Client: How does a small helical binder grip a site made largely of loops, where arginines and aspartates crowd together and nonpolar surface is scattered? My target is a Streptomyces protein containing a polynucleotide kinase (PNKP) phosphatase domain.

Target sequence: MTAEWLNDEPPVAPYVADPALPAAVMCDIDGTLALTGDRHVYDFTRCGVDLLNEPVRYALDAFRRAEGDTIVLLSGRSEDHRAETEEWLARHEVPYDELWMRASGDQRRDDVVKAELFDAHVRHRYAVRMSLDDRDRVVAVWRRMGLPTWQVNYGDF

Starting minibinder: MKEEITLEELKKMLKELVKELDDKSLKEYAEAFKEFYYKNKDRLSEENKELVFEVFEYQMKEAYGGLDELVEESIKEFKELVEE

Predicted structure:
Amino acid sequence: MTAEWLNDEPPVAPYVADPALPAAVMCDIDGTLALTGDRHVYDFTRCGVDLLNEPVRYALDAFRRAEGDTIVLLSGRSEDHRAETEEWLARHEVPYDELWMRASGDQRRDDVVKAELFDAHVRHRYAVRMSLDDRDRVVAVWRRMGLPTWQVNYGDF
Amino acid sequence: MKEEITLEELKKMLKELVKELDDKSLKEYAEAFKEFYYKNKDRLSEENKELVFEVFEYQMKEAYGGLDELVEESIKEFKELVEE
Repeated sequence: MTAEWLNDEPPVAPYVADPALPAAVMCDIDGTLALTGDRHVYDFTRCGVDLLNEPVRYALDAFRRAEGDTIVLLSGRSEDHRAETEEWLARHEVPYDELWMRASGDQRRDDVVKAELFDAHVRHRYAVRMSLDDRDRVVAVWRRMGLPTWQVNYGDF
Repeated sequence: MKEEITLEELKKMLKELVKELDDKSLKEYAEAFKEFYYKNKDRLSEENKELVFEVFEYQMKEAYGGLDELVEESIKEFKELVEE
């Protein structure tokens, strides 16, 4: 049991999807699309050995094929790892149209960074149907904003 | 003799610390937890030292998980500190 009793809910600007904008789905990478394997045994790197979470890739493909949704990846990973991240996504044939990442050197919390990326690149360009994410703090931000969110790997930290 | 911090007192102290650090960078967060530990370690049972570490580990992964290398470094450093 982790220290979930410590979590707090800061206020967030509400989001109401504008149906005149193109539809999109947002998805996280770490813990959502990319799962760490047994890294403590063999691995001193992070991006290159992650396992694909195939059900999440399947869901993204289903949204894209069924509804024409734009797939927007929002990641707390640093831009310093963009090349490795894009290579991993291509190798695993992950369908995506945009990838927005944490700026180099930005050590702020993932939820703060992702909310900022959302405001800068997504909020006014897309009618976002929903988000997939794994982190309690990020999921809470999306849900308090009014964005439907499916939490991947809920309850398993 | 200093009074030992009870579990309930520690939970309250950690809740306040986490709330106070809500807008801090990874580095600031990690340093504040180290300062908290050093200030209080003589009043912490072994079980309560472990709780402090568990809260730190959880918060680092939840808040800064995108910076996985720095998080792992910070967790390793803190674990060594608590185990001294």

Consultant: All the structures and binding outcomes here come from computation, and none from measurement. Each round is compared with the reference, the best design up to that point.

Initially, binder D22 forms salt bridges with target R109 and R137. The backbones of binder L26 and K27 hydrogen-bond to target Q107, and those of binder A63, G65 and G66 to target D110.

Client: What does S25P+G65A+G66Y do to the binder?

Consultant: It is expected to hurt, so the start remains the reference. There, binder S25 rests against target Q107, and both loop glycines bond to target D110. The variant cannot be placed reliably, so its contacts are unknown. Restricting three loop positions together may disturb the backbone, but no single mutation can be blamed.

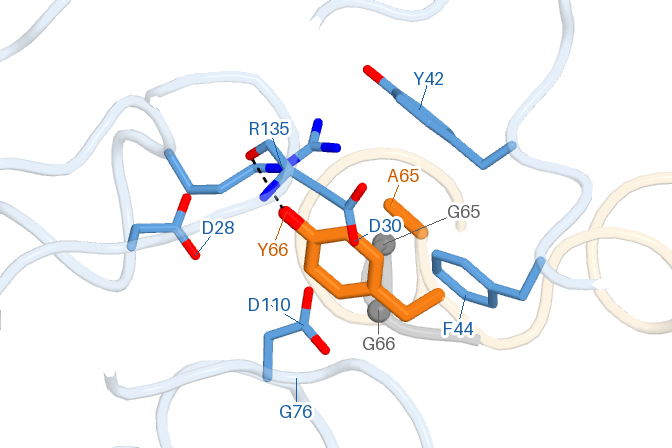
G66Y and G65A near target D30, F44 and D110, with old side chains gray, new ones orange and target residues blue. In every panel, a dashed line is a polar contact in that particular model; the description keeps to bonds found in a majority of the models.

Client: And K12R+D22Y+L26I?

Consultant: This round is expected to help and becomes the reference. In the binder's first helix, position 22 gives up its salt bridges and lays a tyrosine against target P10 and P11. Proline rings offer a good nonpolar surface for an aromatic face. Binder I26 keeps the backbone bond to target Q107 and adds close contact, while position 12 has no lasting partner before or after.

The binder also shifts, bringing its K15, V18 and E54 against target N7, D8 and M1, respectively, and losing some hydrogen bonds elsewhere. The credit belongs to the set.

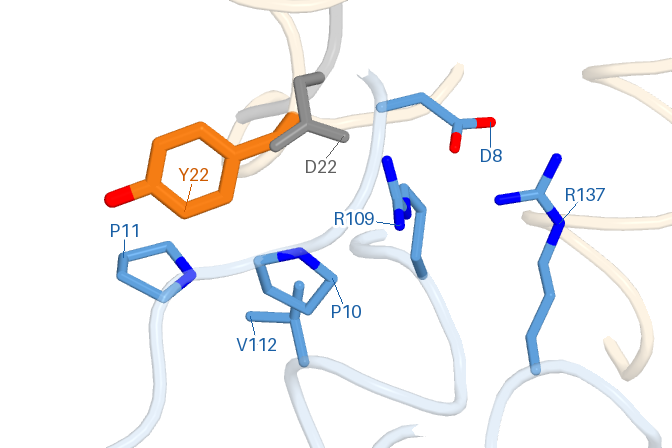
D22Y with target P10, P11, R109 and R137.

Client: What about I26E+Y58W+Q59R?

Consultant: Expect it to hurt. Binder W58 extends its contact from target A3 to T2 and L6, but binder E26 retains only the backbone bond to target Q107. Binder Q59 hydrogen-bonds to target R137, whereas arginine gains a salt bridge to target D8 while putting positive charge beside R137. A neutral amide plausibly sits more comfortably between opposite charges.

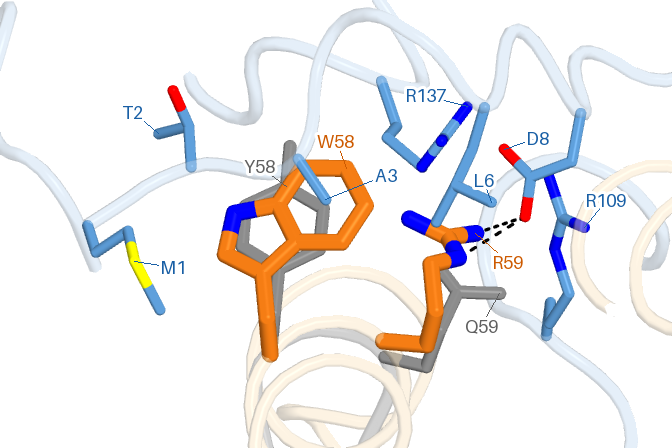
Q59R and Y58W among target A3, L6, D8 and R137.

Client: How does L14E+Q59F+D68I fare?

Consultant: It too is expected to hurt. Binder L14 leans on target W5, which glutamate only grazes. Binder F59 lies against target R109 and R137 but cannot supply glutamine's hydrogen bond, and binder I68 loses the aspartate's contacts with target H40 and Y42. Each swap seems to mismatch the local polarity, although the binder's loop glycines regain bonds to target D110.

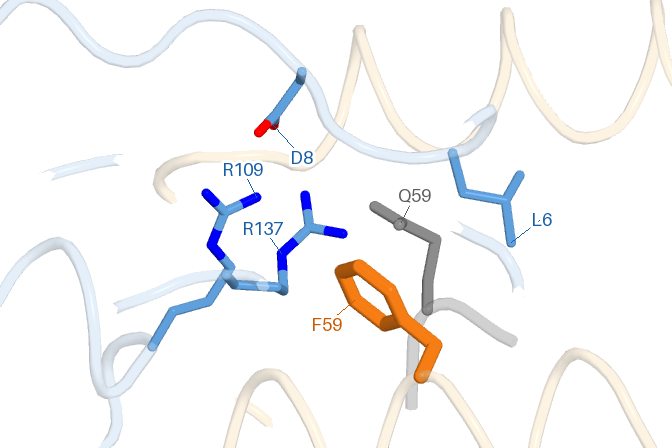
Q59F beside target D8, R109 and R137.

Client: What happens with L51P+Q59R+L70M?

Consultant: That is expected to hurt badly. In the reference, binder L51 touches target M1, binder Q59 bonds to target R137, and binder L70 meets target Q107. No dependable arrangement emerges for the variant. Proline lacks a backbone amide hydrogen and may disrupt the third helix, though this round does not isolate it.

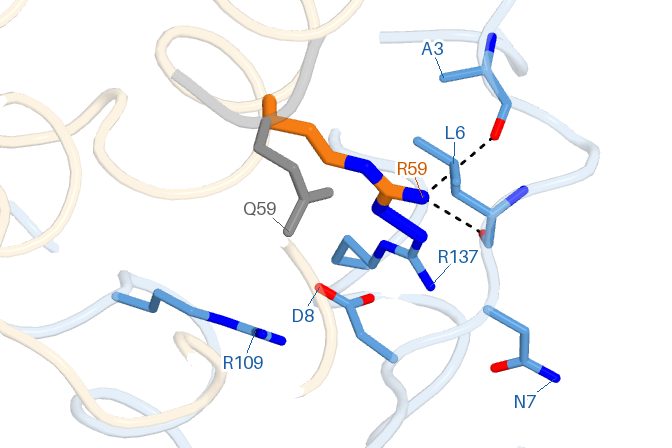
Q59R with target L6, D8 and R137.

Client: And K11E+E62P+Y64W?

Consultant: Again, the mutations are expected to hurt greatly. Binder K11, E62 and Y64 normally lie against target W5, R137 and the R108/R109 pair, respectively. Their replacements' contacts are uncertain because the complex is poorly defined. Another proline in the third helix is one suspect, alongside a reversed charge and a larger ring.

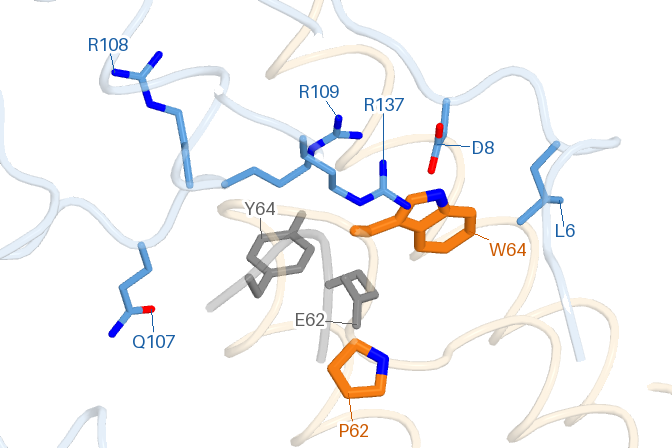
E62P and Y64W, overlaid on the reference pose, near target R108, R109 and R137.

Client: What of Y22V+I26L+D68E?

Consultant: This set is expected to hurt. The binder shifts, and its V22 makes a backbone bond to target R109 in place of tyrosine's contact with the prolines. Binder L26 keeps only its backbone bond to target Q107, and binder E68 exchanges target H40 and Y42 for a salt bridge with R39. Several backbone bonds return, apparently without making up for the lost side-chain fit.

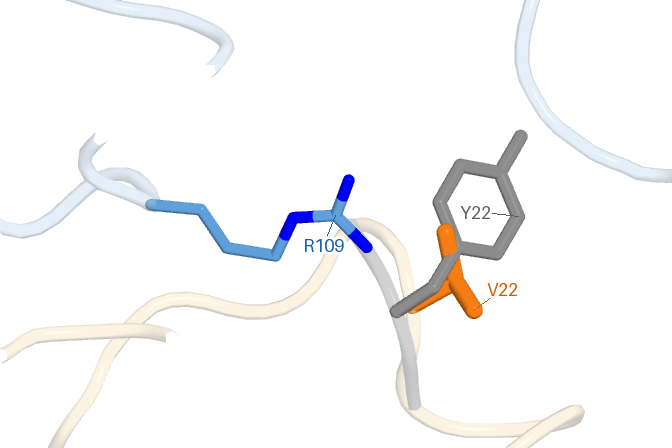
Y22V near target R109, with the old binder overlaid on the new pose.

Client: How about A63V+L67Y?

Consultant: The pair is expected to hurt severely. Binder A63 nestles against target R109 and R137 while bonding to the backbone of D110, and binder L67 touches target Q107. With no trustworthy placement for the variant, I can only infer that branched valine may be too bulky there. The tyrosine could also contribute.

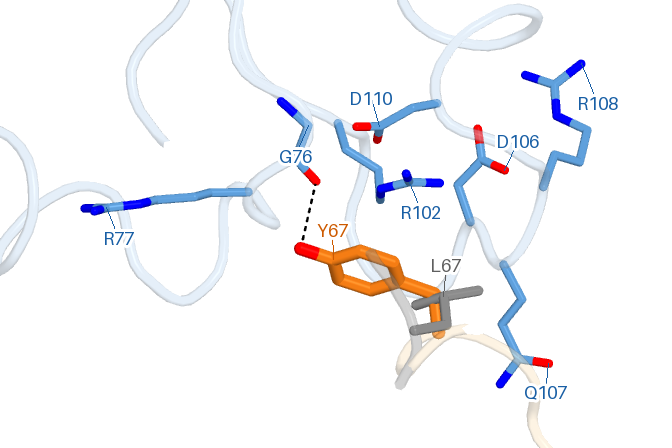
L67Y near target R77, R102 and Q107.

Client: And V18Y+V55M?

Consultant: These are also expected to hurt a great deal. Binder V18 sits against target L6 and D8, and binder V55 against target W5 and L6. Larger side chains might crowd this N-terminal stretch of the target, but the modelled complex is too uncertain to show it.

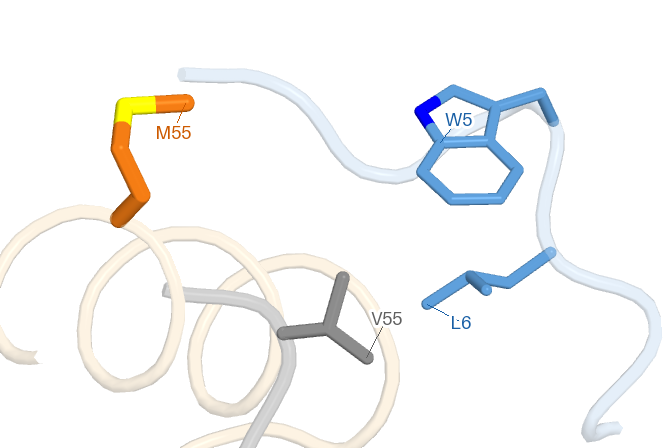
V55M, overlaid on the reference pose, beside target W5 and L6.

Client: What does K15V+K19N+Y64H do?

Consultant: It is expected to hurt markedly. Binder K15 contacts target N7, which binder K19 only brushes, and binder Y64 lies along target R108 and R109. The new contacts cannot be assigned. Histidine offers the arginines less aromatic surface, and valine and asparagine favor helices less than lysine does, so either effect could matter.

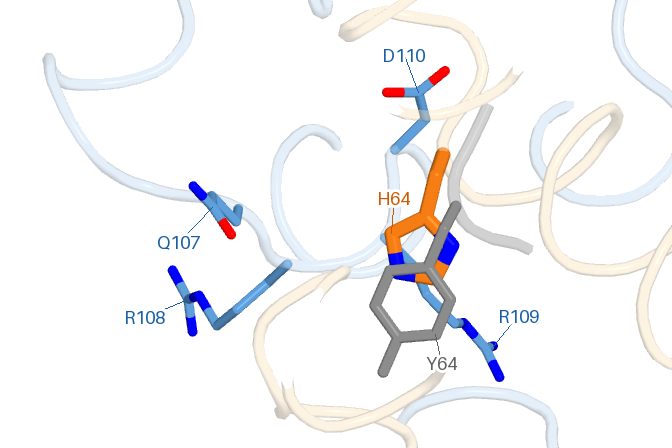
Y64H alongside target Q107, R108 and R109.

Client: What about Y58K+G66Y+L67F?

Consultant: This combination is expected to help, and all three mutations enter the reference. Binder G66 hardly reaches the target, whereas Y66 fits against target F44, G76, R77 and D110 and hydrogen-bonds to D30. Tyrosine seems suited to filling this space while offering a hydroxyl to a carboxylate. Binder F67 keeps target Q107 and adds R102, and position 58 still touches target A3. Binder E62 gains a salt bridge with target R137, though a few contacts elsewhere lapse.

G66Y also appears in the unfavorable first round, so a losing set does not condemn every member.

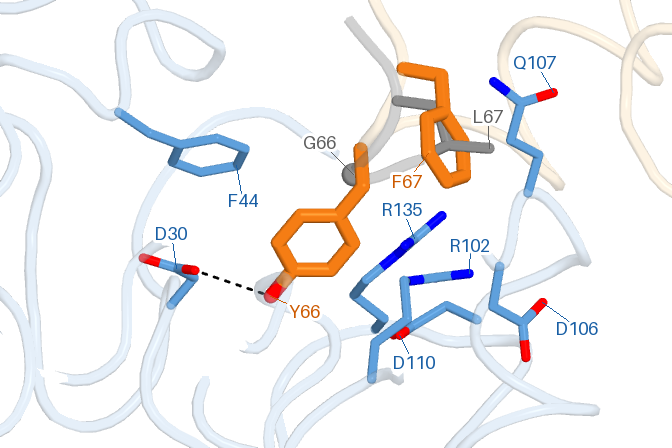
G66Y and L67F with target D30, F44, R102 and Q107.

Client: And K27N+E62D+E72A?

Consultant: It is expected to make little difference, so the reference stands. Binder position 27 still skims target Q107, and position 72 has no steady partner either way. The shorter binder D62 loses the salt bridge to target R137 but keeps a backbone bond there and gains a hydrogen bond to target T2. Binder Q59 also loses its bond to target R137, suggesting some tolerance in this polar network.

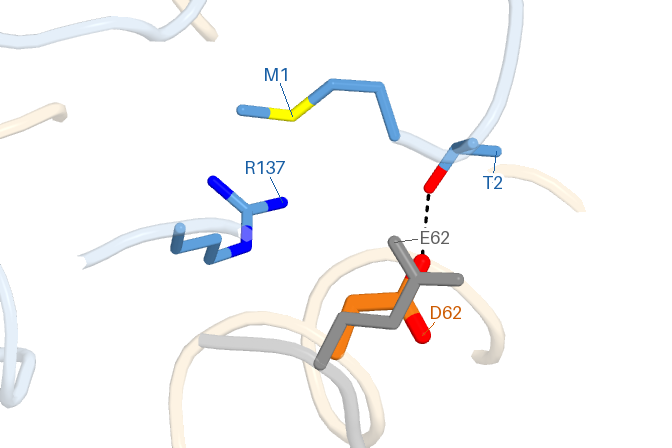
E62D near target M1, T2 and R137.

Client: How does Y22E+A63G come out?

Consultant: It is expected to hurt. Binder E22 touches target P10 alone, where tyrosine covers both prolines. Binder G63 gives up alanine's contacts with target R109 and R137 and forms a backbone bond to target D110, which the current reference lacks. Either loss of surface could be responsible on this evidence alone.

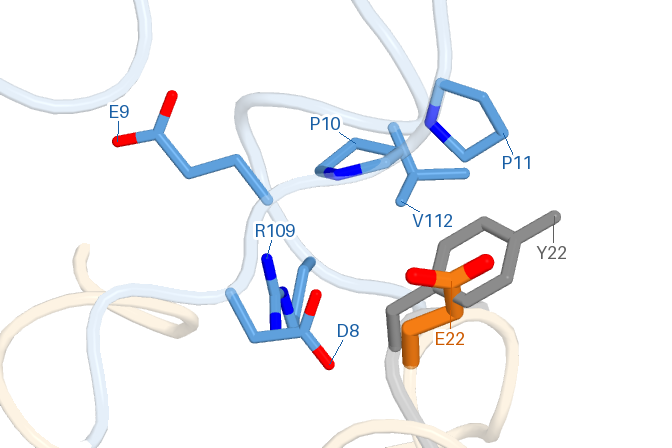
Y22E beside target P10, P11 and V112.

Client: What about S25P+A63G?

Consultant: Together they are expected to help, and both are carried forward. Binder P25 keeps serine's contact with target Q107 and adds R108, perhaps also steadying its own loop. Binder G63 again trades side-chain contact for the backbone bond to target D110, and binder Y22 now reaches target V112. Since both rounds share A63G and the same reference, the difference lies in having proline at 25 and retaining tyrosine at 22.

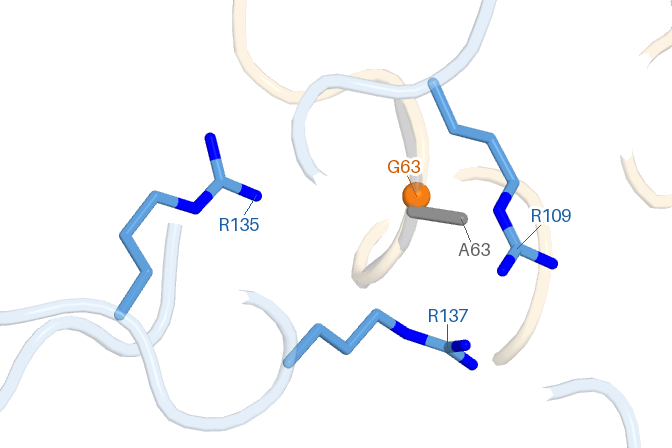
A63G among target R109, R135 and R137.

Client: And Y22D+Y66D?

Consultant: This is expected to hurt substantially. Binder D22 leaves target P10, P11 and V112 for a backbone bond to R109. Binder D66 forms salt bridges with target R102 and R135, but loses the hydrogen bond to D30 and sits close to the negative charges of target D30 and D110. Repulsion and lost aromatic surface probably outweigh the new ion pairs.

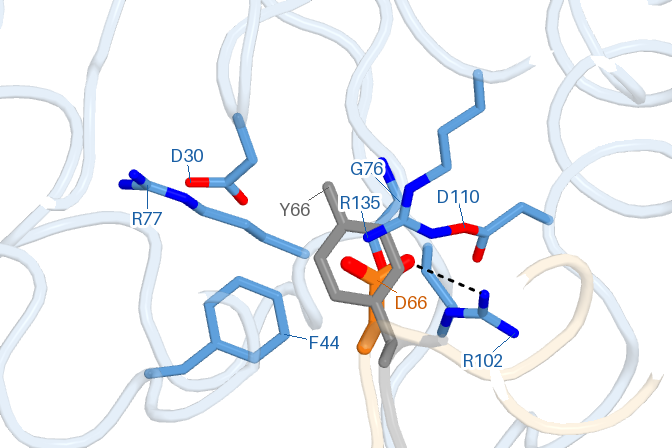
Y66D with target D30, R102, D110 and R135.

Client: What does L14F+G65E+F67R do?

Consultant: Expect it to hurt considerably. Binder F14 still meets target W5, and binder E65 turns a glancing contact with target R135 into a salt bridge. However, binder R67 abandons target R102 and Q107 and scarcely reaches Y42 and F44, while binder Y66 loses its bond to target D30 and its contact with G76. The new charges may pull the loop out of position.

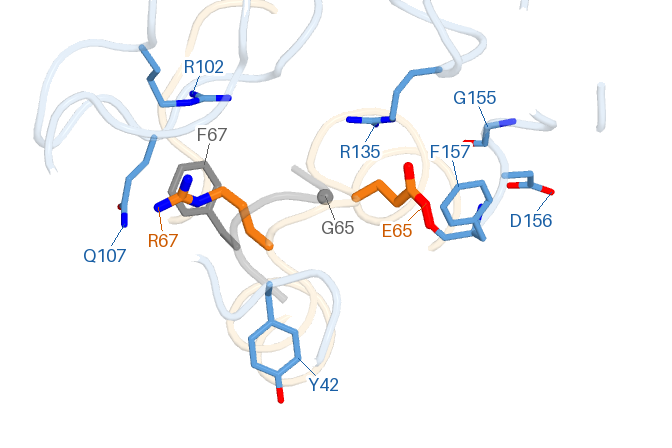
F67R and G65E near target Y42, R102, Q107 and R135.

Client: Which design comes out best overall?

Consultant: The one carrying K12R+D22Y+S25P+L26I+Y58K+A63G+G66Y+L67F. It is predicted to bind far better than the start, with a confidently modelled interface.

Its sequence: MKEEITLEELKRMLKELVKELYDKPIKEYAEAFKEFYYKNKDRLSEENKELVFEVFEKQMKEGYGYFDELVEESIKEFKELVEE

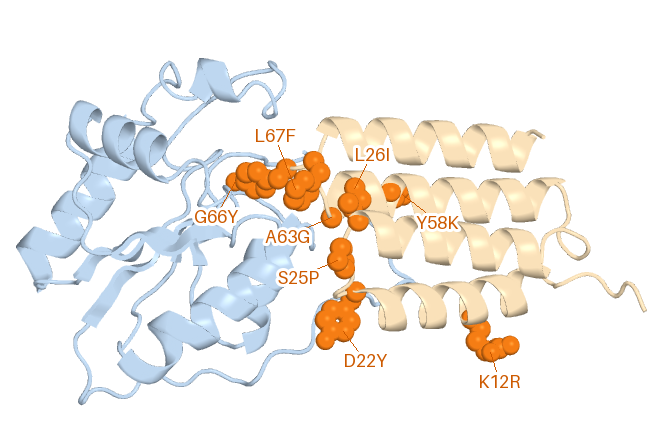
The whole final complex, with the target pale blue, the binder pale orange and side chains that differ from the start as orange spheres.

Client: So what does this target want from a binder?

Consultant: Despite the site's many charges, the predictions favor aromatic rings: binder Y22 on target P10, P11 and V112, binder Y64 along target R108 and R109, binder Y66 reaching target D30, and binder F67 against target R102 and Q107.

They also favor binder P25 and I26 around target Q107, a very small residue at binder 63 beside target D110, and neutral binder Q59 bridging target D8 and R137. Aliphatic binder L14, V18, L51 and V55 cover the target's W5 and L6 patch, and either acid seems acceptable at binder 62.

On the binder, they argue against acids at 22 and 66, new charges at 65 and 67, extra bulk at 18, 55 and 63, and proline within the third helix. Because the mutations come in groups, each preference remains an inference.